Substitutions in a minibinder against a grass F-box protein

The target was an F-box domain-containing protein from Poaceae, possibly a single domain of it.

Target sequence: MTVSESKTVLDHVAAECPALRRLALPELPPADDARLPSLLPRWRRLTHLELDSKPSSFPAVAAALALHCPDLAVLRVTSGSVKPEDAAAMAAASPLRGRLRSLCLDRCYLPRQELLAILAGCGGAAPLREFTARFCVGFDDKDEEVLARGAAIERFDIGGSRLLDEPDGDATNGDDYCDSSYVDVI

Starting binder, a 66-residue minibinder: GKYILYFDPDADVDAFLSLIKPFAKSEEEYEENKRALEELKKKGLPPALYIGESVAIKPIDEYFKD

Here is the predicted structure of the unmutated complex.
Amino acid sequence: MTVSESKTVLDHVAAECPALRRLALPELPPADDARLPSLLPRWRRLTHLELDSKPSSFPAVAAALALHCPDLAVLRVTSGSVKPEDAAAMAAASPLRGRLRSLCLDRCYLPRQELLAILAGCGGAAPLREFTARFCVGFDDKDEEVLARGAAIERFDIGGSRLLDEPDGDATNGDDYCDSSYVDVI
Amino acid sequence: GKYILYFDPDADVDAFLSLIKPFAKSEEEYEENKRALEELKKKGLPPALYIGESVAIKPIDEYFKD
Repeated sequence: MTVSESKTVLDHVAAECPALRRLALPELPPADDARLPSLLPRWRRLTHLELDSKPSSFPAVAAALALHCPDLAVLRVTSGSVKPEDAAAMAAASPLRGRLRSLCLDRCYLPRQELLAILAGCGGAAPLREFTARFCVGFDDKDEEVLARGAAIERFDIGGSRLLDEPDGDATNGDDYCDSSYVDVI
Repeated sequence: GKYILYFDPDADVDAFLSLIKPFAKSEEEYEENKRALEELKKKGLPPALYIGESVAIKPIDEYFKD
């Protein structure tokens, strides 16, 4: 580990483990983050990918998974900010390939619009059996449109997700929130 | 951070050993994990490999949920 220029774990796994089925990755160094999409074709048998942090290369990761990992059943991300390009890539890759059974975005910053885009993609393709977005920030776990969009999914769990704090509805002036950051609606 | 890996149940045990060796901190840690792998295979329990500050072989259910 302390020897510089040694192969990283990801280098070893890519070189030596074509039979890999399940992989959980930490937050990756920038160089490994950038290379991850090019390594995915080596793991054609991969069924589970868990990412402690959403990689900056995620749109390319999603595209590579769709193209090169036909057996992928589970994709889990447990931190990070879901950007519009990430949501588009998740929506396009999962429904169009018809293979993913479980998509989990727990503890992410996941704005409502990106969540709805992901769910719209899930509804147009092969059956996603599980979707979770627990303890996220960016939408309310009682949001009626989100719940309606998830109703067809067998295991749908958005529990604990919340908007940032917002001013009381009686006192708000529409889009012009106060200068503070999000205010939790308690 | 930590890496957790699982291979096809029919996969050669050599894939696990090839990853344990470069990341084990000592011959003793390597041998301990080799024995753990062999015991899980004898019990028919699918092994998973943890790589972090140390290496460990544990049943897959300790790391991955299905």

All structures and binding outcomes here came from prediction, and none was measured.

The first variant made Y6F in the binder's first strand, where Tyr6 formed backbone hydrogen bonds with the target's Arg21 and Arg22 and packed against both. The predicted outcome for binding was a decline. Phe6 kept the backbone bonds but lost the packing on Arg21, and contacts shifted near the binder's C-terminus. The missing hydroxyl may have suited these polar neighbours.

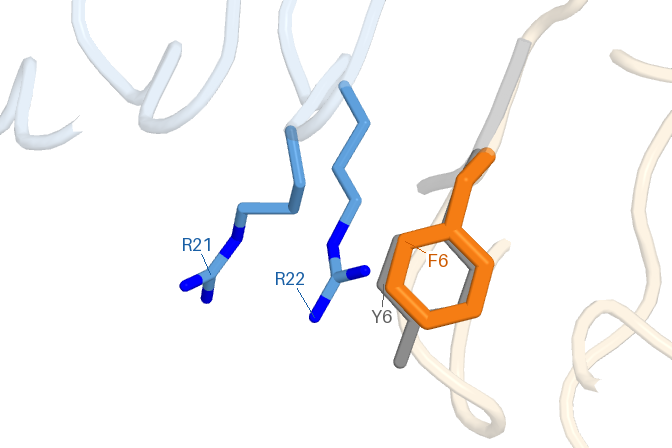
Y6F beside the target's Arg21 and Arg22, with the old side chain gray, the new one orange and target residues blue. Throughout, dashed lines are the polar contacts of just the one model drawn; the text counts only contacts that most of the models share.

I51L altered the binder's second strand, where Ile51 packed against the target's Val9. It was predicted to come out far behind the current lead, still the starting design. Leu51 only grazed Val9. Isoleucine branches closer to the backbone than leucine, which probably suited both the strand and this contact.

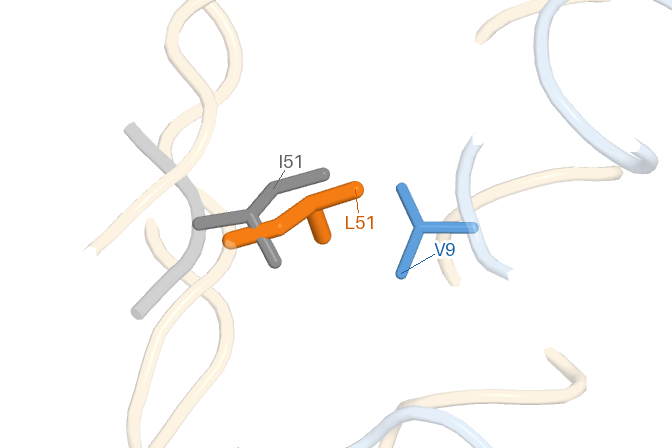
I51L and the target's Val9.

P22R replaced a proline in the binder's first helix that rested against the target's His12. The prediction was an upgrade to binding, and this variant became the current lead. The binder's new Arg22 kept that packing, hydrogen-bonded to His12 and formed a salt bridge with the target's Glu16. These polar contacts apparently outweighed some packing lost by the binder's Leu5 and Leu19.

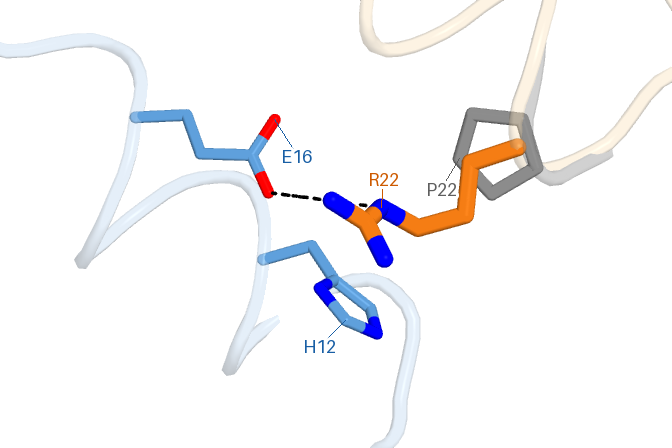
P22R with the target's His12 and Glu16.

L5E changed a first-strand leucine that lay against the target's Val13 and Leu20. The result was a decline in predicted binding. Glu5 found no steady contact, the pose shifted, and the binder's Tyr3 came away from the target's Val9, Leu25 and Pro26. A carboxylate was probably a poor match for this hydrophobic patch.

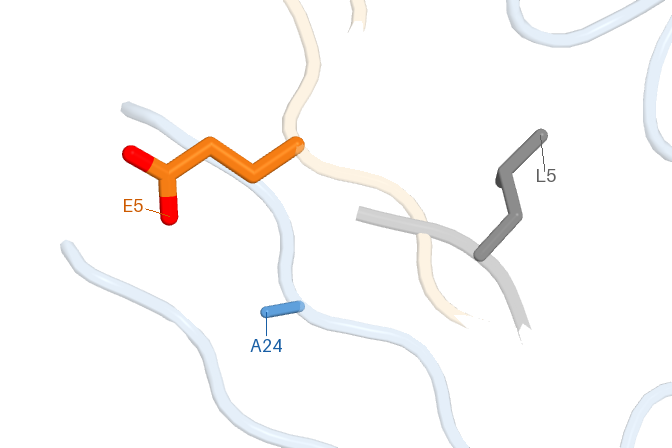
L5E near the target's Ala24, with the old binder laid onto the new pose.

D12N and A15Q came together in the binder's first helix. Asp12 had no steady target contact, and Ala15 only brushed the target's Glu16 and Cys17. The pair came out ahead in the prediction and joined P22R in the current lead. Gln15 packed on Cys17, while Asn12 grazed the target's Ala19. Elsewhere, the binder's Tyr63 engaged the target's Ala24 and Glu50, and its Ser18 lost a hydrogen bond to Glu16. Longer reach or reduced negative charge could have helped, but neither substitution was tested alone.

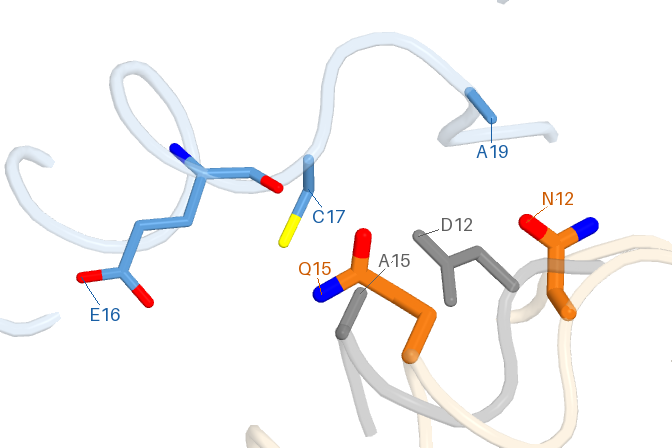
D12N and A15Q with the target's Glu16, Cys17 and Ala19.

L19V and F23L changed the same helix, where Leu19 packed on the target's Cys17 and Phe23 on its Val9 and His12. Together they were a predicted downgrade to binding. Val19 scarcely reached the target, and Leu23 kept Val9 but lost His12. The smaller side chains likely covered this surface less well, even though the binder's Gln15 gained contacts.

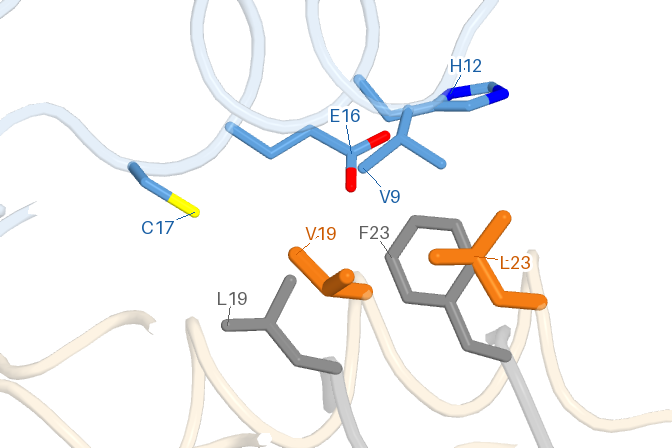
L19V and F23L with the target's Val9, His12, Glu16 and Cys17.

The next variant combined D8E and Q15L. In the current lead, the loop residue Asp8 only skimmed the target's Arg21, and Gln15 packed on its Cys17. Predicted binding declined. Glu8 formed salt bridges with the target's Arg21 and Arg45 and a backbone hydrogen bond with its Ala19, while Leu15 packed on Glu16 and Cys17. However, the binder's Tyr63 lost its hold on the target's Ala24 and Glu50. The local gains made the decline hard to explain, and it could not be assigned to either substitution.

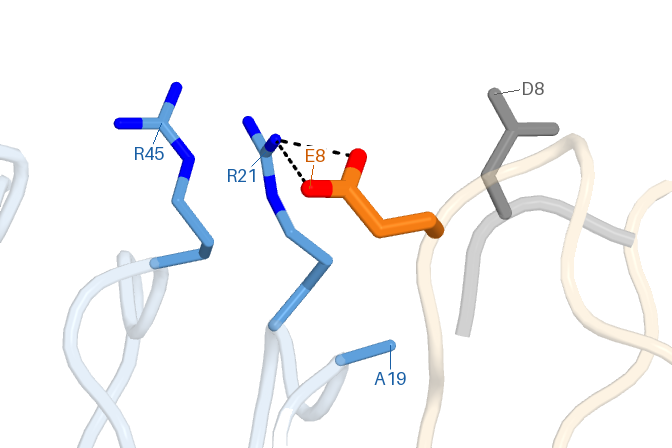
D8E with the target's Ala19, Arg21 and Arg45.

Y6F was then tried on the current lead, whose Tyr6 still paired with and packed against the target's Arg21 and Arg22. It was predicted to fall behind. This time Phe6 kept all those contacts, although the binder's Gln15 left the target's Cys17. Lost packing on Arg21 therefore could not explain both Y6F results. The hydroxyl seemed to matter, for a reason the contacts did not reveal.

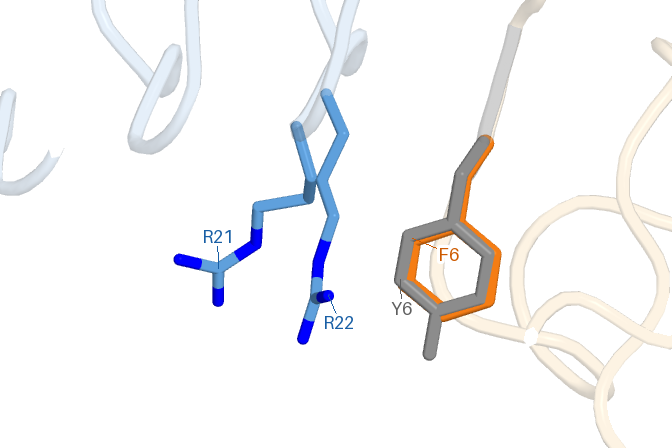
Y6F with the target's Arg21 and Arg22.

L19R put arginine in place of the binder leucine that packed on the target's Cys17. This was a large downgrade to predicted binding. The variant could not be placed on the target with confidence, so its contacts were unknown. A long, charged side chain plausibly did not fit where leucine had sat.

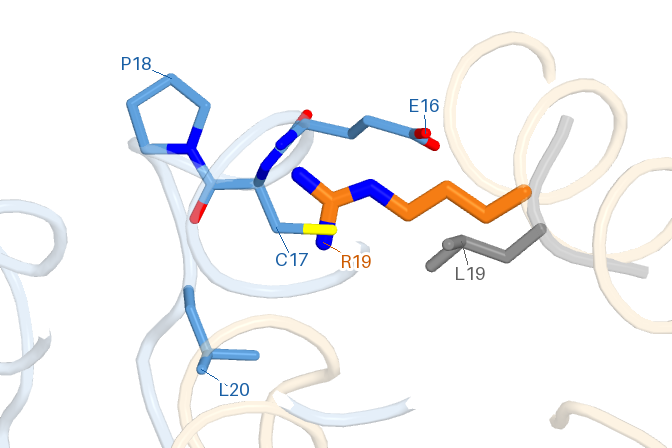
L19R laid onto the earlier design's pose, with the target's Glu16, Cys17, Pro18 and Leu20.

I4F altered the binder's first strand, where Ile4 packed on the target's Ala24 and hydrogen-bonded to it through the backbone. The computed outcome was a steep decline in binding. Phe4 kept both interactions, so the contacts offered no explanation. The strand may have favored a compact, beta-branched residue over a ring.

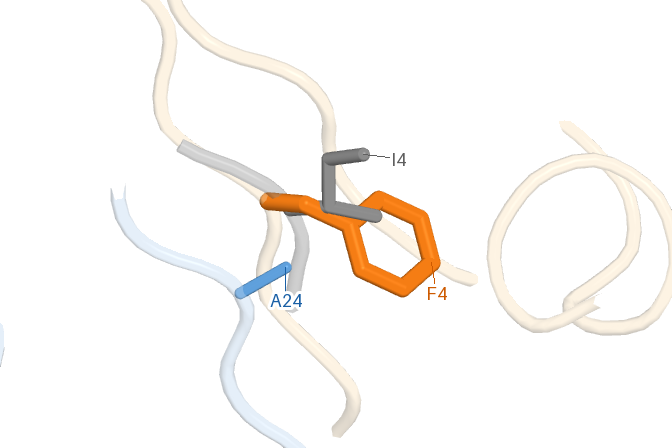
I4F and the target's Ala24.

F23I was paired with I60V. The binder's Phe23 packed on the target's Val9 and His12, and its loop residue Ile60 on the target's Arg22. The variant was predicted to land far behind the current lead. Ile23 barely reached Val9, Val60 had no steady contact, and the binder's Gln15 and Tyr63 also lost their partners. Trimming side chains at separate sites probably loosened the interface, though each one's share was unknown.

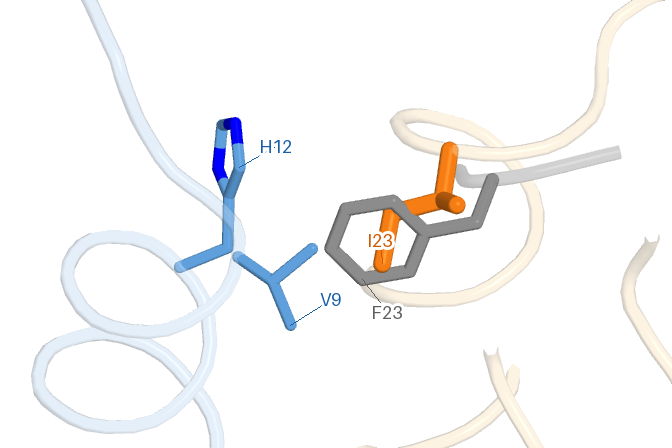
F23I with the target's Val9 and His12.

K2F replaced a lysine near the binder's N-terminus that lay at the fringe of the target's Ala24, Leu25 and Pro26. It amounted to a downgrade in modelled binding. Phe2 stayed just as peripheral, and the binder's Tyr63 lost its contacts with the target's Ala24 and Glu50. The ring apparently found nothing to bury itself against.

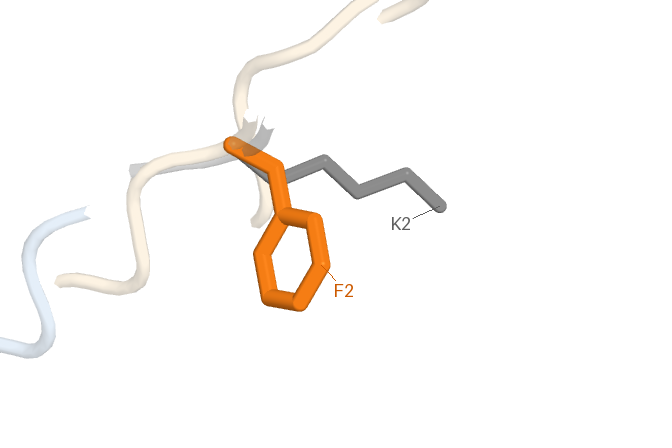
K2F, with no target residue close enough to be drawn.

Y6Q and I60F changed binder residues that both packed on the target's Arg22, with Tyr6 also covering Arg21. Predicted binding dropped sharply. Gln6 kept the backbone bonds but lost the packing on Arg21, Phe60 still met Arg22, and the binder's Tyr63 disengaged. This fitted a preference for tyrosine at position 6, although Phe60 could also have been responsible.

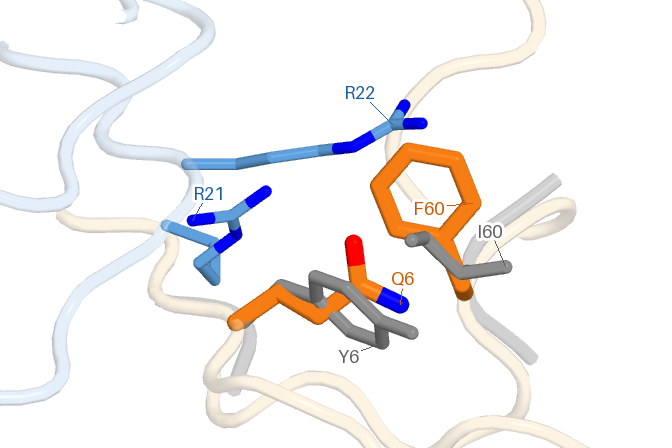
Y6Q and I60F with the target's Arg21 and Arg22.

A11Q changed an alanine in the binder's first helix that had no steady contact with the target. It came out ahead in predicted binding and was carried into the current lead. Gln11 made no steady contact either, so any benefit was presumably indirect, perhaps through the helix or its exposed surface.

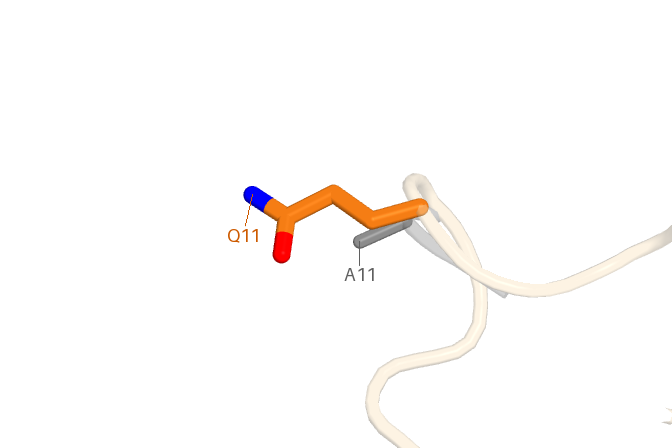
A11Q, with no target residue close enough to be drawn.

L19I swapped the binder leucine on the target's Cys17 for its isomer. The prediction was a downgrade to binding. Ile19 still packed on Cys17, but the binder's Asp8, which in this lead packed on and formed a salt bridge with the target's Arg21, lost both interactions. Beta-branched residues tend to suit helices less well than leucine, which may also have mattered in the L19V variant.

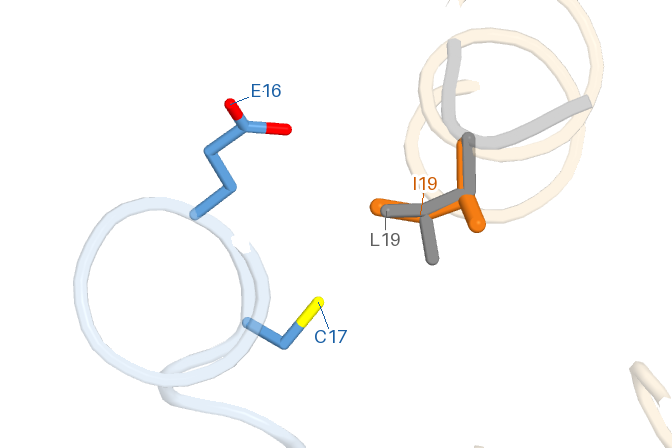
L19I with the target's Glu16 and Cys17.

P46T replaced a binder loop proline that had no steady target contact. The outcome was a large decline in predicted binding. Thr46 also stayed clear of the target, yet the binder's Tyr3 lost the target's Leu28 and its Asp8 lost Arg21. The rigid proline may have held the fold in a shape that positioned those residues.

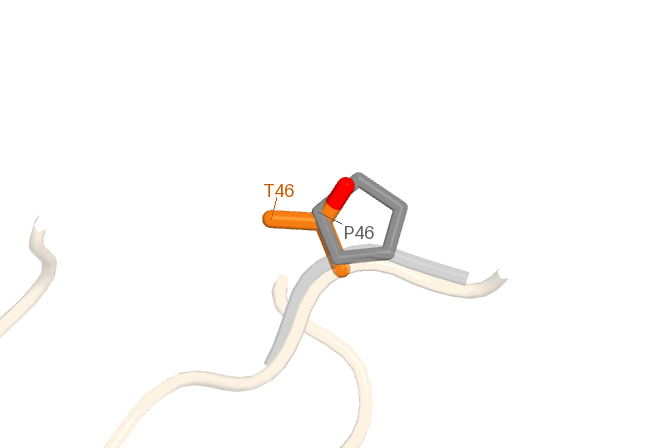
P46T, with no target residue close enough to be drawn.

The best design overall carried A11Q, D12N, A15Q and P22R. It was predicted to bind far better than the starting design, with a confidently modelled interface.

Final sequence: GKYILYFDPDQNVDQFLSLIKRFAKSEEEYEENKRALEELKKKGLPPALYIGESVAIKPIDEYFKD

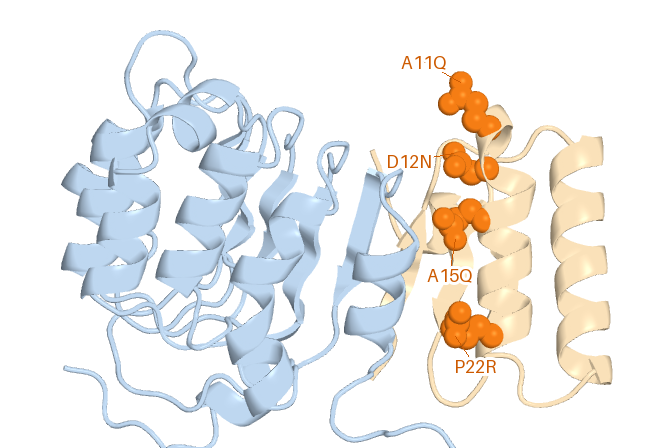
The whole final complex, with the target pale blue, the binder pale orange and side chains that differ from the start as orange spheres.

Against this target, the predictions favored a binder strand that paired, backbone to backbone, with the target's Arg21, Arg22 and Ala24. That strand did best with isoleucine at position 4, hydrophobic leucine at 5 and tyrosine at 6. On either side, the binder's Tyr3 and Phe7 covered largely nonpolar target surface and Asp8 met the target's Arg21, while Ile60, Tyr63, Phe64 and Asp66 gathered around the target's Arg22, Ala24 and Glu50.

Along the target's helix, the predictions favored hydrophobic side chains of the right shape, with the binder's Ile51 and Phe23 on Val9 and its Leu19 on the nearby Cys17. They also favored arginine at binder position 22, reaching the target's His12 and Glu16, and the neutral polar set of Gln11, Asn12 and Gln15. They disfavored charge at binder positions 5 and 19, phenylalanine at 2, 4 or 6, combinations that shrank the packing side chains, and replacing Pro46 with threonine. Even swaps between leucine and isoleucine lowered predicted binding, and new salt bridges did not guarantee a gain.